Fitting a nanobody to a Streptomyces DUF4232 protein

The binder covers a patch of strands bearing leucine, phenylalanine and histidine, flanked by two loops, one with aspartates and a tyrosine, the other acidic and rich in glycine. This surface belongs to a DUF4232 domain-containing protein from Streptomyces. All structures and binding effects here are computed, not measured.

Target sequence: MRFARLLTTAALSGAAVLATAAVPAQAAPQADRGPVRALCSTANADFTVRNVSRPINHQLITVTNTGSEPCNLLKAPLLGFDDDTYVGARAIEESAPQAVVTLKPGESGYAGLTLSAGDGSGENGRYVRTAHVFLDSGDGSEGGPDSVRLPKGTWIDDSAAVTYWQSNAADALVW

Starting nanobody: EVQLVESGGGVVQPGGSLRLSCVASRITKRLFPVAWYRQTPGNQRDWLATIMFRDRTSYADSVKGRFTVSRDNAKNTVYLQMNSLRPEDTALYYCRDLFTGYWGQGTLVTVSS

Co-folded model of the target and the binder:
Amino acid sequence: MRFARLLTTAALSGAAVLATAAVPAQAAPQADRGPVRALCSTANADFTVRNVSRPINHQLITVTNTGSEPCNLLKAPLLGFDDDTYVGARAIEESAPQAVVTLKPGESGYAGLTLSAGDGSGENGRYVRTAHVFLDSGDGSEGGPDSVRLPKGTWIDDSAAVTYWQSNAADALVW
Amino acid sequence: EVQLVESGGGVVQPGGSLRLSCVASRITKRLFPVAWYRQTPGNQRDWLATIMFRDRTSYADSVKGRFTVSRDNAKNTVYLQMNSLRPEDTALYYCRDLFTGYWGQGTLVTVSS
């Protein structure tokens, strides 16, 4: 056993000291959080749409920040459906959140999509397969949309409406 | 492939008006959303106006009140009405299909006395 020399080397391998290398990971969580000014864009966001059991005629739109930096969501998603992009969903202005919705990396925001008015007054009902989602840039310089598959059997009409972005799903589904 | 064709450019005196047109190919009807841009030599393209779903419009501060974007769905055409033109409005004007990101070829507007 070369322990006098190996202990010197292996004790210096005080690799024990290697335990110290594992420790520095704690420093990363102290991210400096100044005011978030960047807007979320479709280039660094993923979208999903799912049916919800309550309320009826609703779907939940989820946006997830896939980028490495926090970003803000403005207003409501701008939605078109399939090749019928003239109408789209209207924004429910009353649903504006109390504060700007900011997504840290990996966090999600939510919007509630009402597919048709509950009183049956909507017109031009049709089945749709795809939603085209633009994120509001505030200045008209939006990039291209992200296209997201809708749940099978989605039927929509011209009374369709969508909430502003919310920080949780429950707030998106009360409208 | 979507093809956009701008037209209506020309030479006009300061204070004059022009109406630009952006026509989409018949194969694709995705004129909406559409945005107008302009470019001077050596510079990036500047956004001017957008027409979105439900005819929602937005404008850059530099043209607000002077320029109006509109569309005629029957003709698959988006218009840019430009009023009170100034020499600094001289540029190559483009429309862009925001669905595909494709640009038209551009139409030249020259404002000079």

Numbering runs sequentially along each chain, not by an antibody scheme. Each step edits the binder and is compared with the parent, the best design so far.

Q: Step 1 is Phe32Ala in CDR1. The phenylalanine rests on target Tyr86, and its backbone hydrogen-bonds to target Thr85. Does the ring matter?

A: The modelled interface holds about level, and the parent stays. Alanine only grazes Thr85, while binder Thr50 gains contact with target Gly140. The ring seems dispensable here.

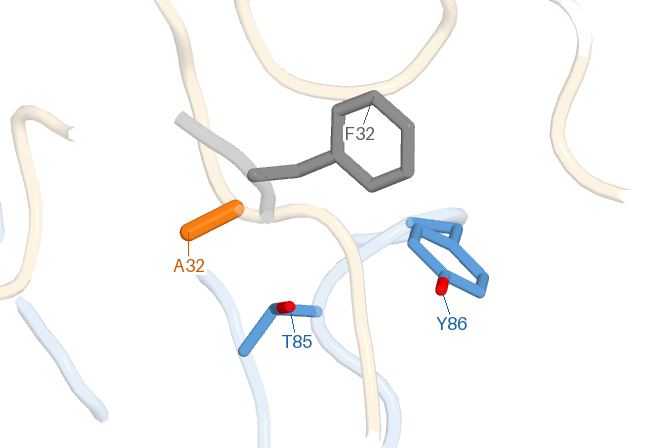
Phe32Ala beside target Thr85 and Tyr86, with the old side chain gray, the new one orange and target residues blue. The close-ups each come from a single predicted structure, whose polar contacts are dashed; a bond that most other predictions lack is treated as absent in the text.

Q: Step 2 is Phe99Met in CDR3, where the ring touches target Thr85, His132 and Phe134. What does a flexible chain do?

A: The design is more likely to bind, by the model, and becomes the parent. Methionine keeps His132 and Phe134, trading Thr85 for Pro145. Binder Leu31 and Arg56 also gain contacts, so the benefit may come from the surrounding loops settling differently.

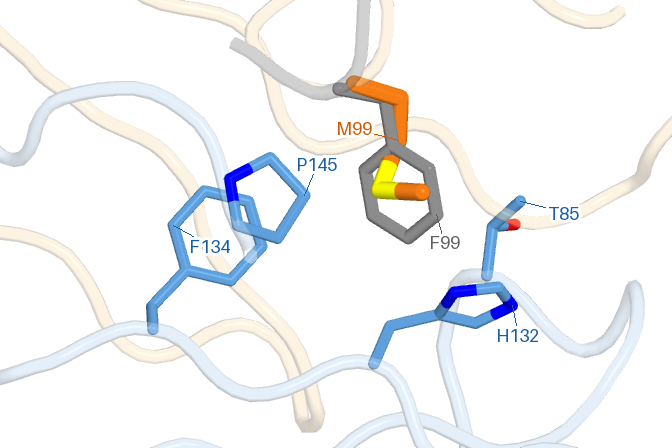
Phe99Met with target Thr85, His132, Phe134 and Pro145.

Q: Step 3 is Met52Ile/Arg54Ala in CDR2. Met52 touches target Leu78, Phe134 and Glu142. Arg54 hydrogen-bonds to the target backbone at Tyr86, Gly88 and Asp158, and lies against Arg90. What follows from shortening both?

A: The modelled interface improves, and both edits are carried forward. Ile52 keeps Leu78 and Phe134, while Ala54 makes no lasting contact. Removing a positive charge beside Arg90 may help, as may a more rigid hydrophobic side chain at 52, but their effects cannot be separated.

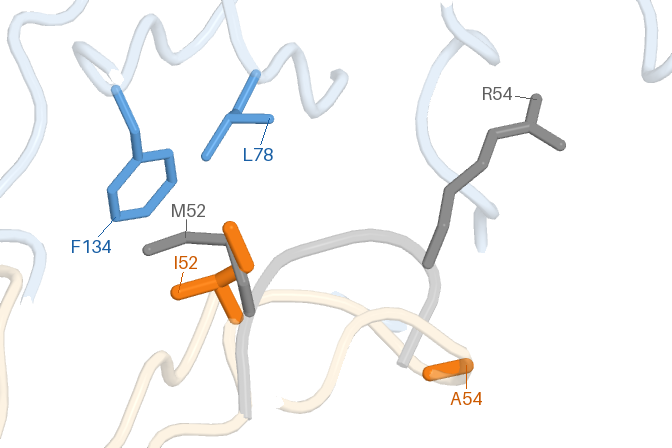
Met52Ile/Arg54Ala with target Leu78 and Phe134, the old binder laid onto the new pose.

Q: Step 4 is Phe53Tyr/Arg56Gln. Phe53 sits on target Leu78, Leu79, Gly80 and Phe134, while Arg56 skims Leu78. How does this pair fare?

A: It is expected to be a much weaker binder and is dropped. The pose moves, Tyr53 loses Leu78 while reaching Thr85 and Gly88, and Gln56 brushes Ala89 and Arg90. A hydroxyl may be awkward on this nonpolar patch, though the glutamine could also be responsible.

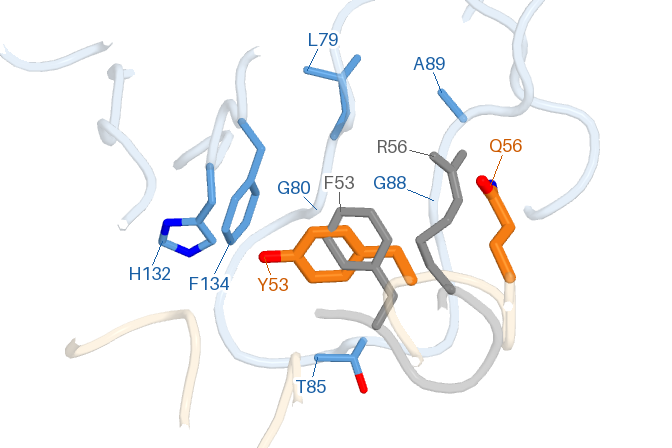
Phe53Tyr/Arg56Gln with target Leu79, Gly80, Thr85, Gly88, Ala89 and Phe134.

Q: Step 5 is Ile52Phe. Isoleucine lies against target Leu78 and Phe134. What would a ring do there?

A: The modelled interface deteriorates sharply, so isoleucine stays. The ring touches the same two residues, but the binder shifts, and its Trp47, Thr50 and Ser58 lose contacts with target Gly140 and Ser141. The site probably accommodates methionine or isoleucine more easily than a broad ring.

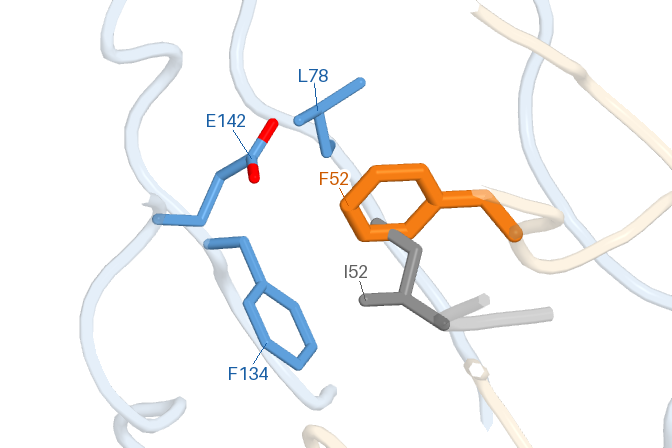
Ile52Phe with target Leu78, Phe134 and Glu142.

Q: Step 6 is Leu98Lys. Leucine lightly touches the target loop from Glu142 to Pro145. What does a positive charge do there?

A: By the model, the design is less likely to bind, and leucine stays. Lysine hydrogen-bonds to the backbone of Glu142 without forming a salt bridge, perhaps too little return for taking a charge partly out of water.

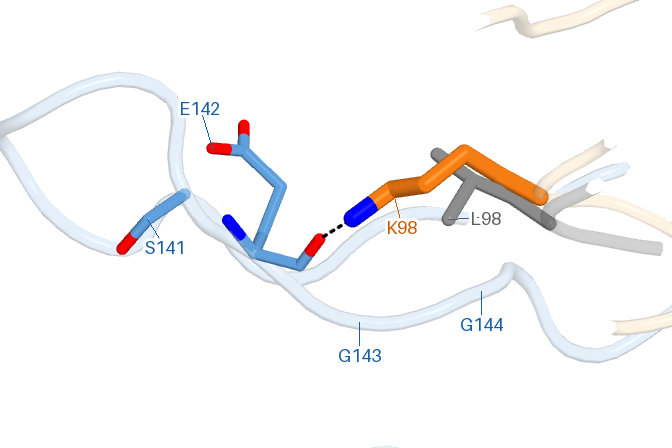
Leu98Lys with target Ser141, Glu142, Gly143 and Gly144.

Q: Step 7 is Leu31His/Ser58Arg. Leu31 contacts target Asp84, His132 and Phe134, and Ser58 hydrogen-bonds to the backbone of target Gly140. What is the net effect?

A: A far weaker binder is expected, and neither edit is kept. Arg58 forms salt bridges with target Asp136 and Glu142 but loses the backbone bond, and His31 has no stable contact. The new charge pairs apparently cannot offset those losses.

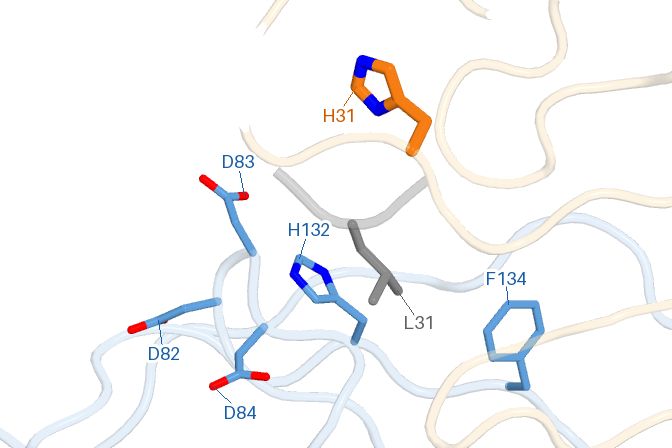
Leu31His with target Asp82, Asp83, Asp84, His132 and Phe134.

Q: Step 8 is Met99Phe, reversing step 2. Methionine now touches only target Pro145. How does the ring compare this time?

A: The design is about as likely to bind, by the model, and methionine stays. Phenylalanine touches Pro145 and His132. Methionine's earlier advantage seems to depend on the rest of the binder.

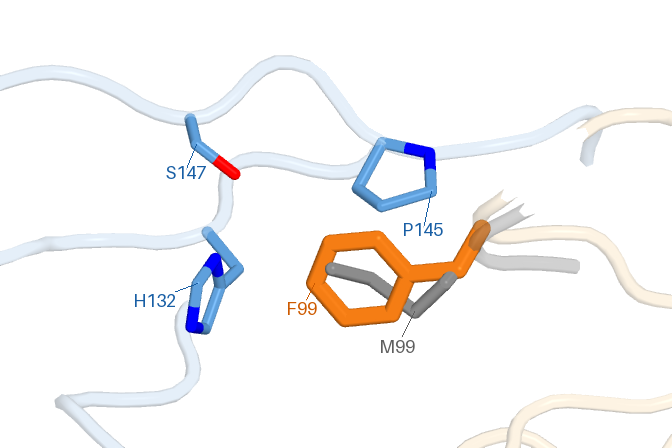
Met99Phe with target His132, Pro145 and Ser147.

Q: Step 9 is Leu31Arg/Phe53Val. Leu31 meets target Asp84, His132 and Phe134, and Phe53 covers Leu78 to Gly80 and Phe134. What happens when both change?

A: The design is far less likely to bind, by the model, and is discarded. No reliable pose emerges, so new contacts cannot be read. Disturbing two hydrophobic partners of Phe134 at once is a plausible cause.

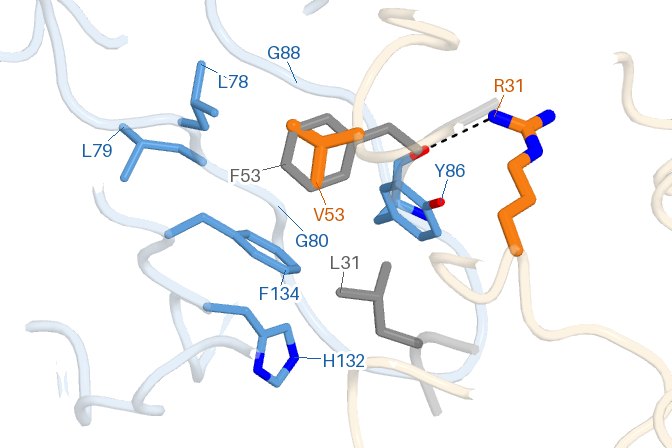
Leu31Arg/Phe53Val with target Leu78, Leu79, Gly80, His132 and Phe134.

Q: Step 10 is Arg56Tyr/Ser58Thr. Arg56 only skims target Leu78, and Ser58 bonds to the backbone of target Gly140. What do a ring and an added methyl bring?

A: This design is expected to be a stronger binder and becomes the parent. Tyr56 lies on Leu78 and Val87, and Thr58 preserves the Gly140 bond, although binder Thr50 loses its own. A ring plausibly suits those nonpolar residues better than arginine, but neither edit is tested alone.

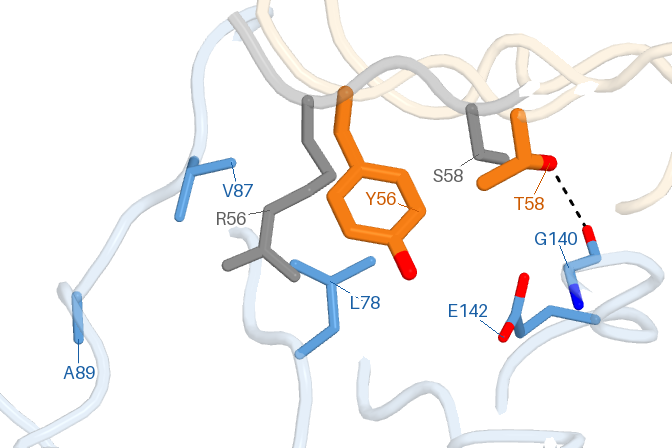
Arg56Tyr/Ser58Thr with target Leu78, Val87, Ala89, Gly140 and Glu142.

Q: Step 11 is Arg30His/Leu98Asn. Arg30 grazes target Asp83, and Leu98 rests on target Gly143. How does the interface respond?

A: The modelled interface deteriorates greatly, and the parent stands. His30 gains contacts from Asp83 to Thr85, but Asn98 merely brushes the glycine-rich loop, the pose moves, and binder Thr58 leaves Gly140. As in step 6, a polar residue at 98 may be costly, though His30 could contribute.

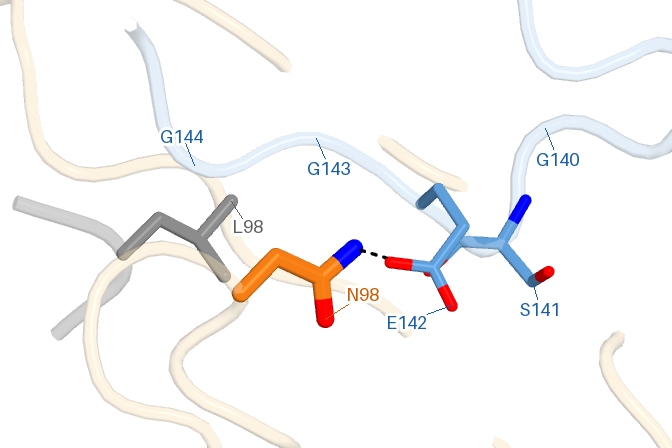
Leu98Asn with the target loop from Gly140 to Gly144.

Q: Step 12 is Leu31Phe/Asp55Ser. Leu31 touches target His132 and Phe134. Asp55 lies on target Tyr86 and Val87, hydrogen-bonding to the latter's backbone. What comes of these swaps?

A: The result is expected to be a much weaker binder and is set aside. Phe31 keeps both partners, but Ser55 loses its hold and the pose shifts. Either the extra bulk or the missing hydrogen bond could explain it.

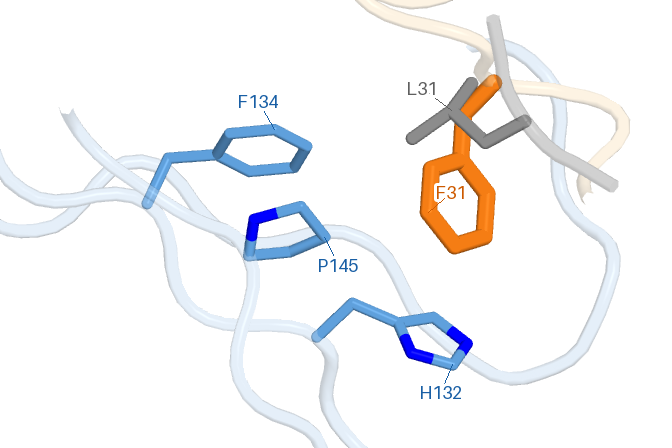
Leu31Phe with target His132, Phe134 and Pro145, the old binder laid onto the new pose.

Q: Step 13 is Phe53Leu/Asp55Ser. Phe53 now spans target Leu78 to Gly80, Thr85 to Val87 and Phe134, with Asp55 bonded to Val87. What do smaller side chains do?

A: Binding becomes far less likely, by the model, and the parent stays. There is no dependable pose. Leucine may cover too little of the patch, but Asp55Ser, shared with step 12, is also suspect.

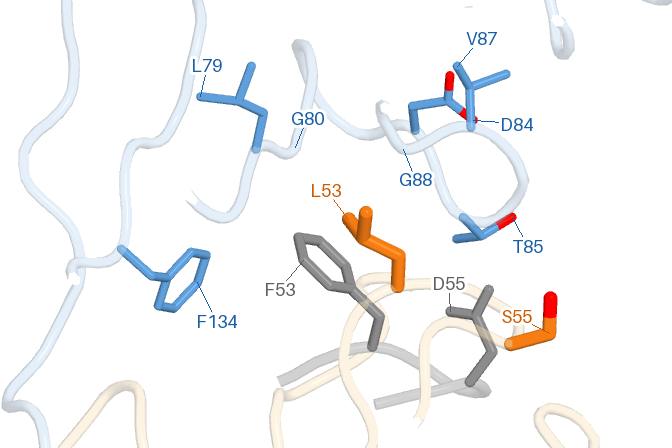
Phe53Leu/Asp55Ser with target Leu79, Gly80, Thr85, Val87 and Phe134.

Q: Step 14 is Leu31Pro. Leucine bridges target His132 and Phe134. How does proline compare?

A: The modelled interface deteriorates severely, so leucine remains. Proline reaches only His132, and binder Tyr56 loses target Val87. Proline's short reach and constrained backbone probably both count against it.

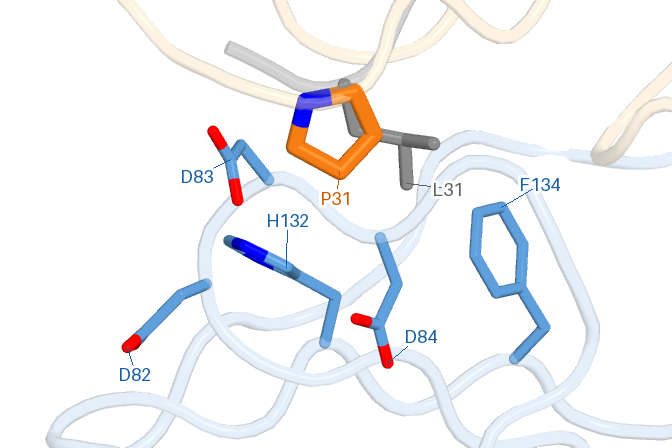
Leu31Pro with target Asp82, Asp83, Asp84, His132 and Phe134.

Q: Step 15 is Lys29Ser/Met99Phe. Lys29 touches target Asp83, and Met99 touches target Pro145. Where does this leave the design?

A: It is much less likely to bind, by the model, and is not kept. Ser29 makes no steady contact, Phe99 retains Pro145, and binder Ile52 and Tyr56 each lose a hydrophobic partner. Phe99 made little difference in step 8, which points toward the lost lysine, although the parent has since changed.

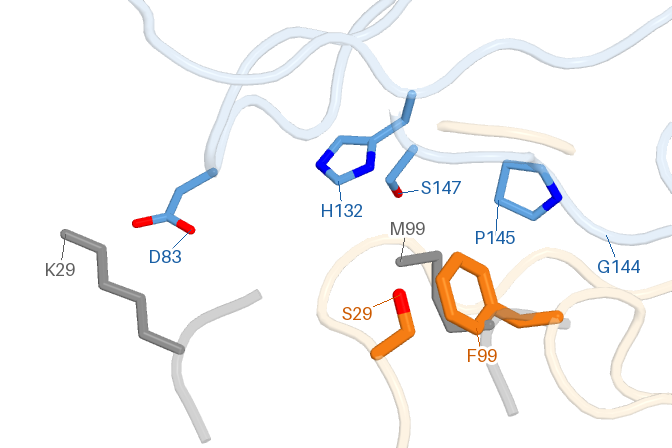
Lys29Ser/Met99Phe with target Asp83, His132 and Pro145.

Q: Step 16 is Leu31Tyr/Met99Tyr. Leu31 meets target His132 and Phe134, and Met99 meets target Pro145. What do two tyrosines do?

A: A considerably weaker binder is expected, and the parent stays. Tyr31 trades Phe134 for Pro145, which Tyr99 also touches, and binder Thr58 loses its bond to target Gly140. The two rings may crowd the same corner.

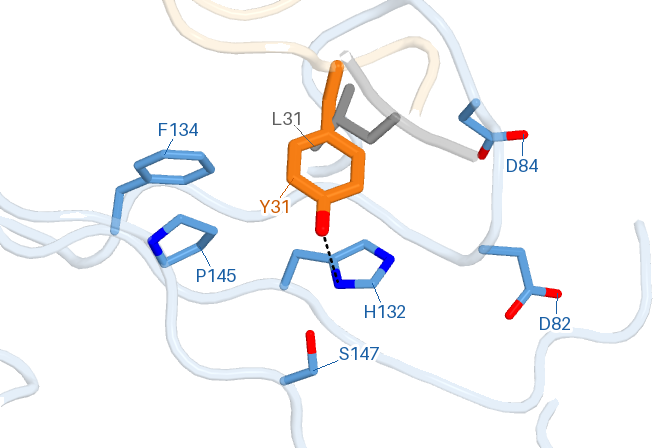
Leu31Tyr/Met99Tyr with target His132, Phe134 and Pro145.

The best design comes from step 10 and carries Met52Ile/Arg54Ala/Arg56Tyr/Ser58Thr/Phe99Met. Its predicted interface is confident, and the model finds it far more likely to bind than the starting nanobody.

Final nanobody: EVQLVESGGGVVQPGGSLRLSCVASRITKRLFPVAWYRQTPGNQRDWLATIIFADYTTYADSVKGRFTVSRDNAKNTVYLQMNSLRPEDTALYYCRDLMTGYWGQGTLVTVSS

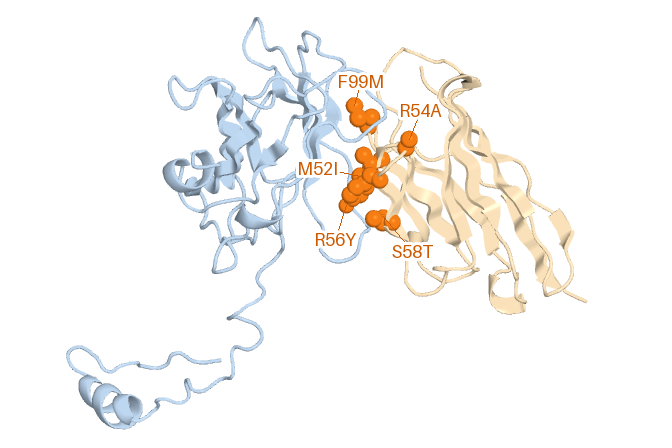
The final complex, with the target pale blue, the binder pale orange and side chains that differ from the start as orange spheres.

The predictions favor well-fitted hydrophobic cover over the target's Leu78, Val87 and Phe134. On the binder, that means phenylalanine at 53, a medium-sized aliphatic side chain at 52, leucine at 31 and probably tyrosine at 56. Around this core, they favor Asp55 and a small hydroxyl side chain at 58, bonding to the target backbone at Val87 and Gly140, along with alanine at 54, leucine at 98, methionine at 99 and perhaps lysine at 29. Many of these preferences rest on paired edits and remain tentative.

The clearest things to avoid are phenylalanine at 52, proline at 31 and lysine at 98. Despite the target's acidic loops, no design that adds a positive charge improves the modelled interface.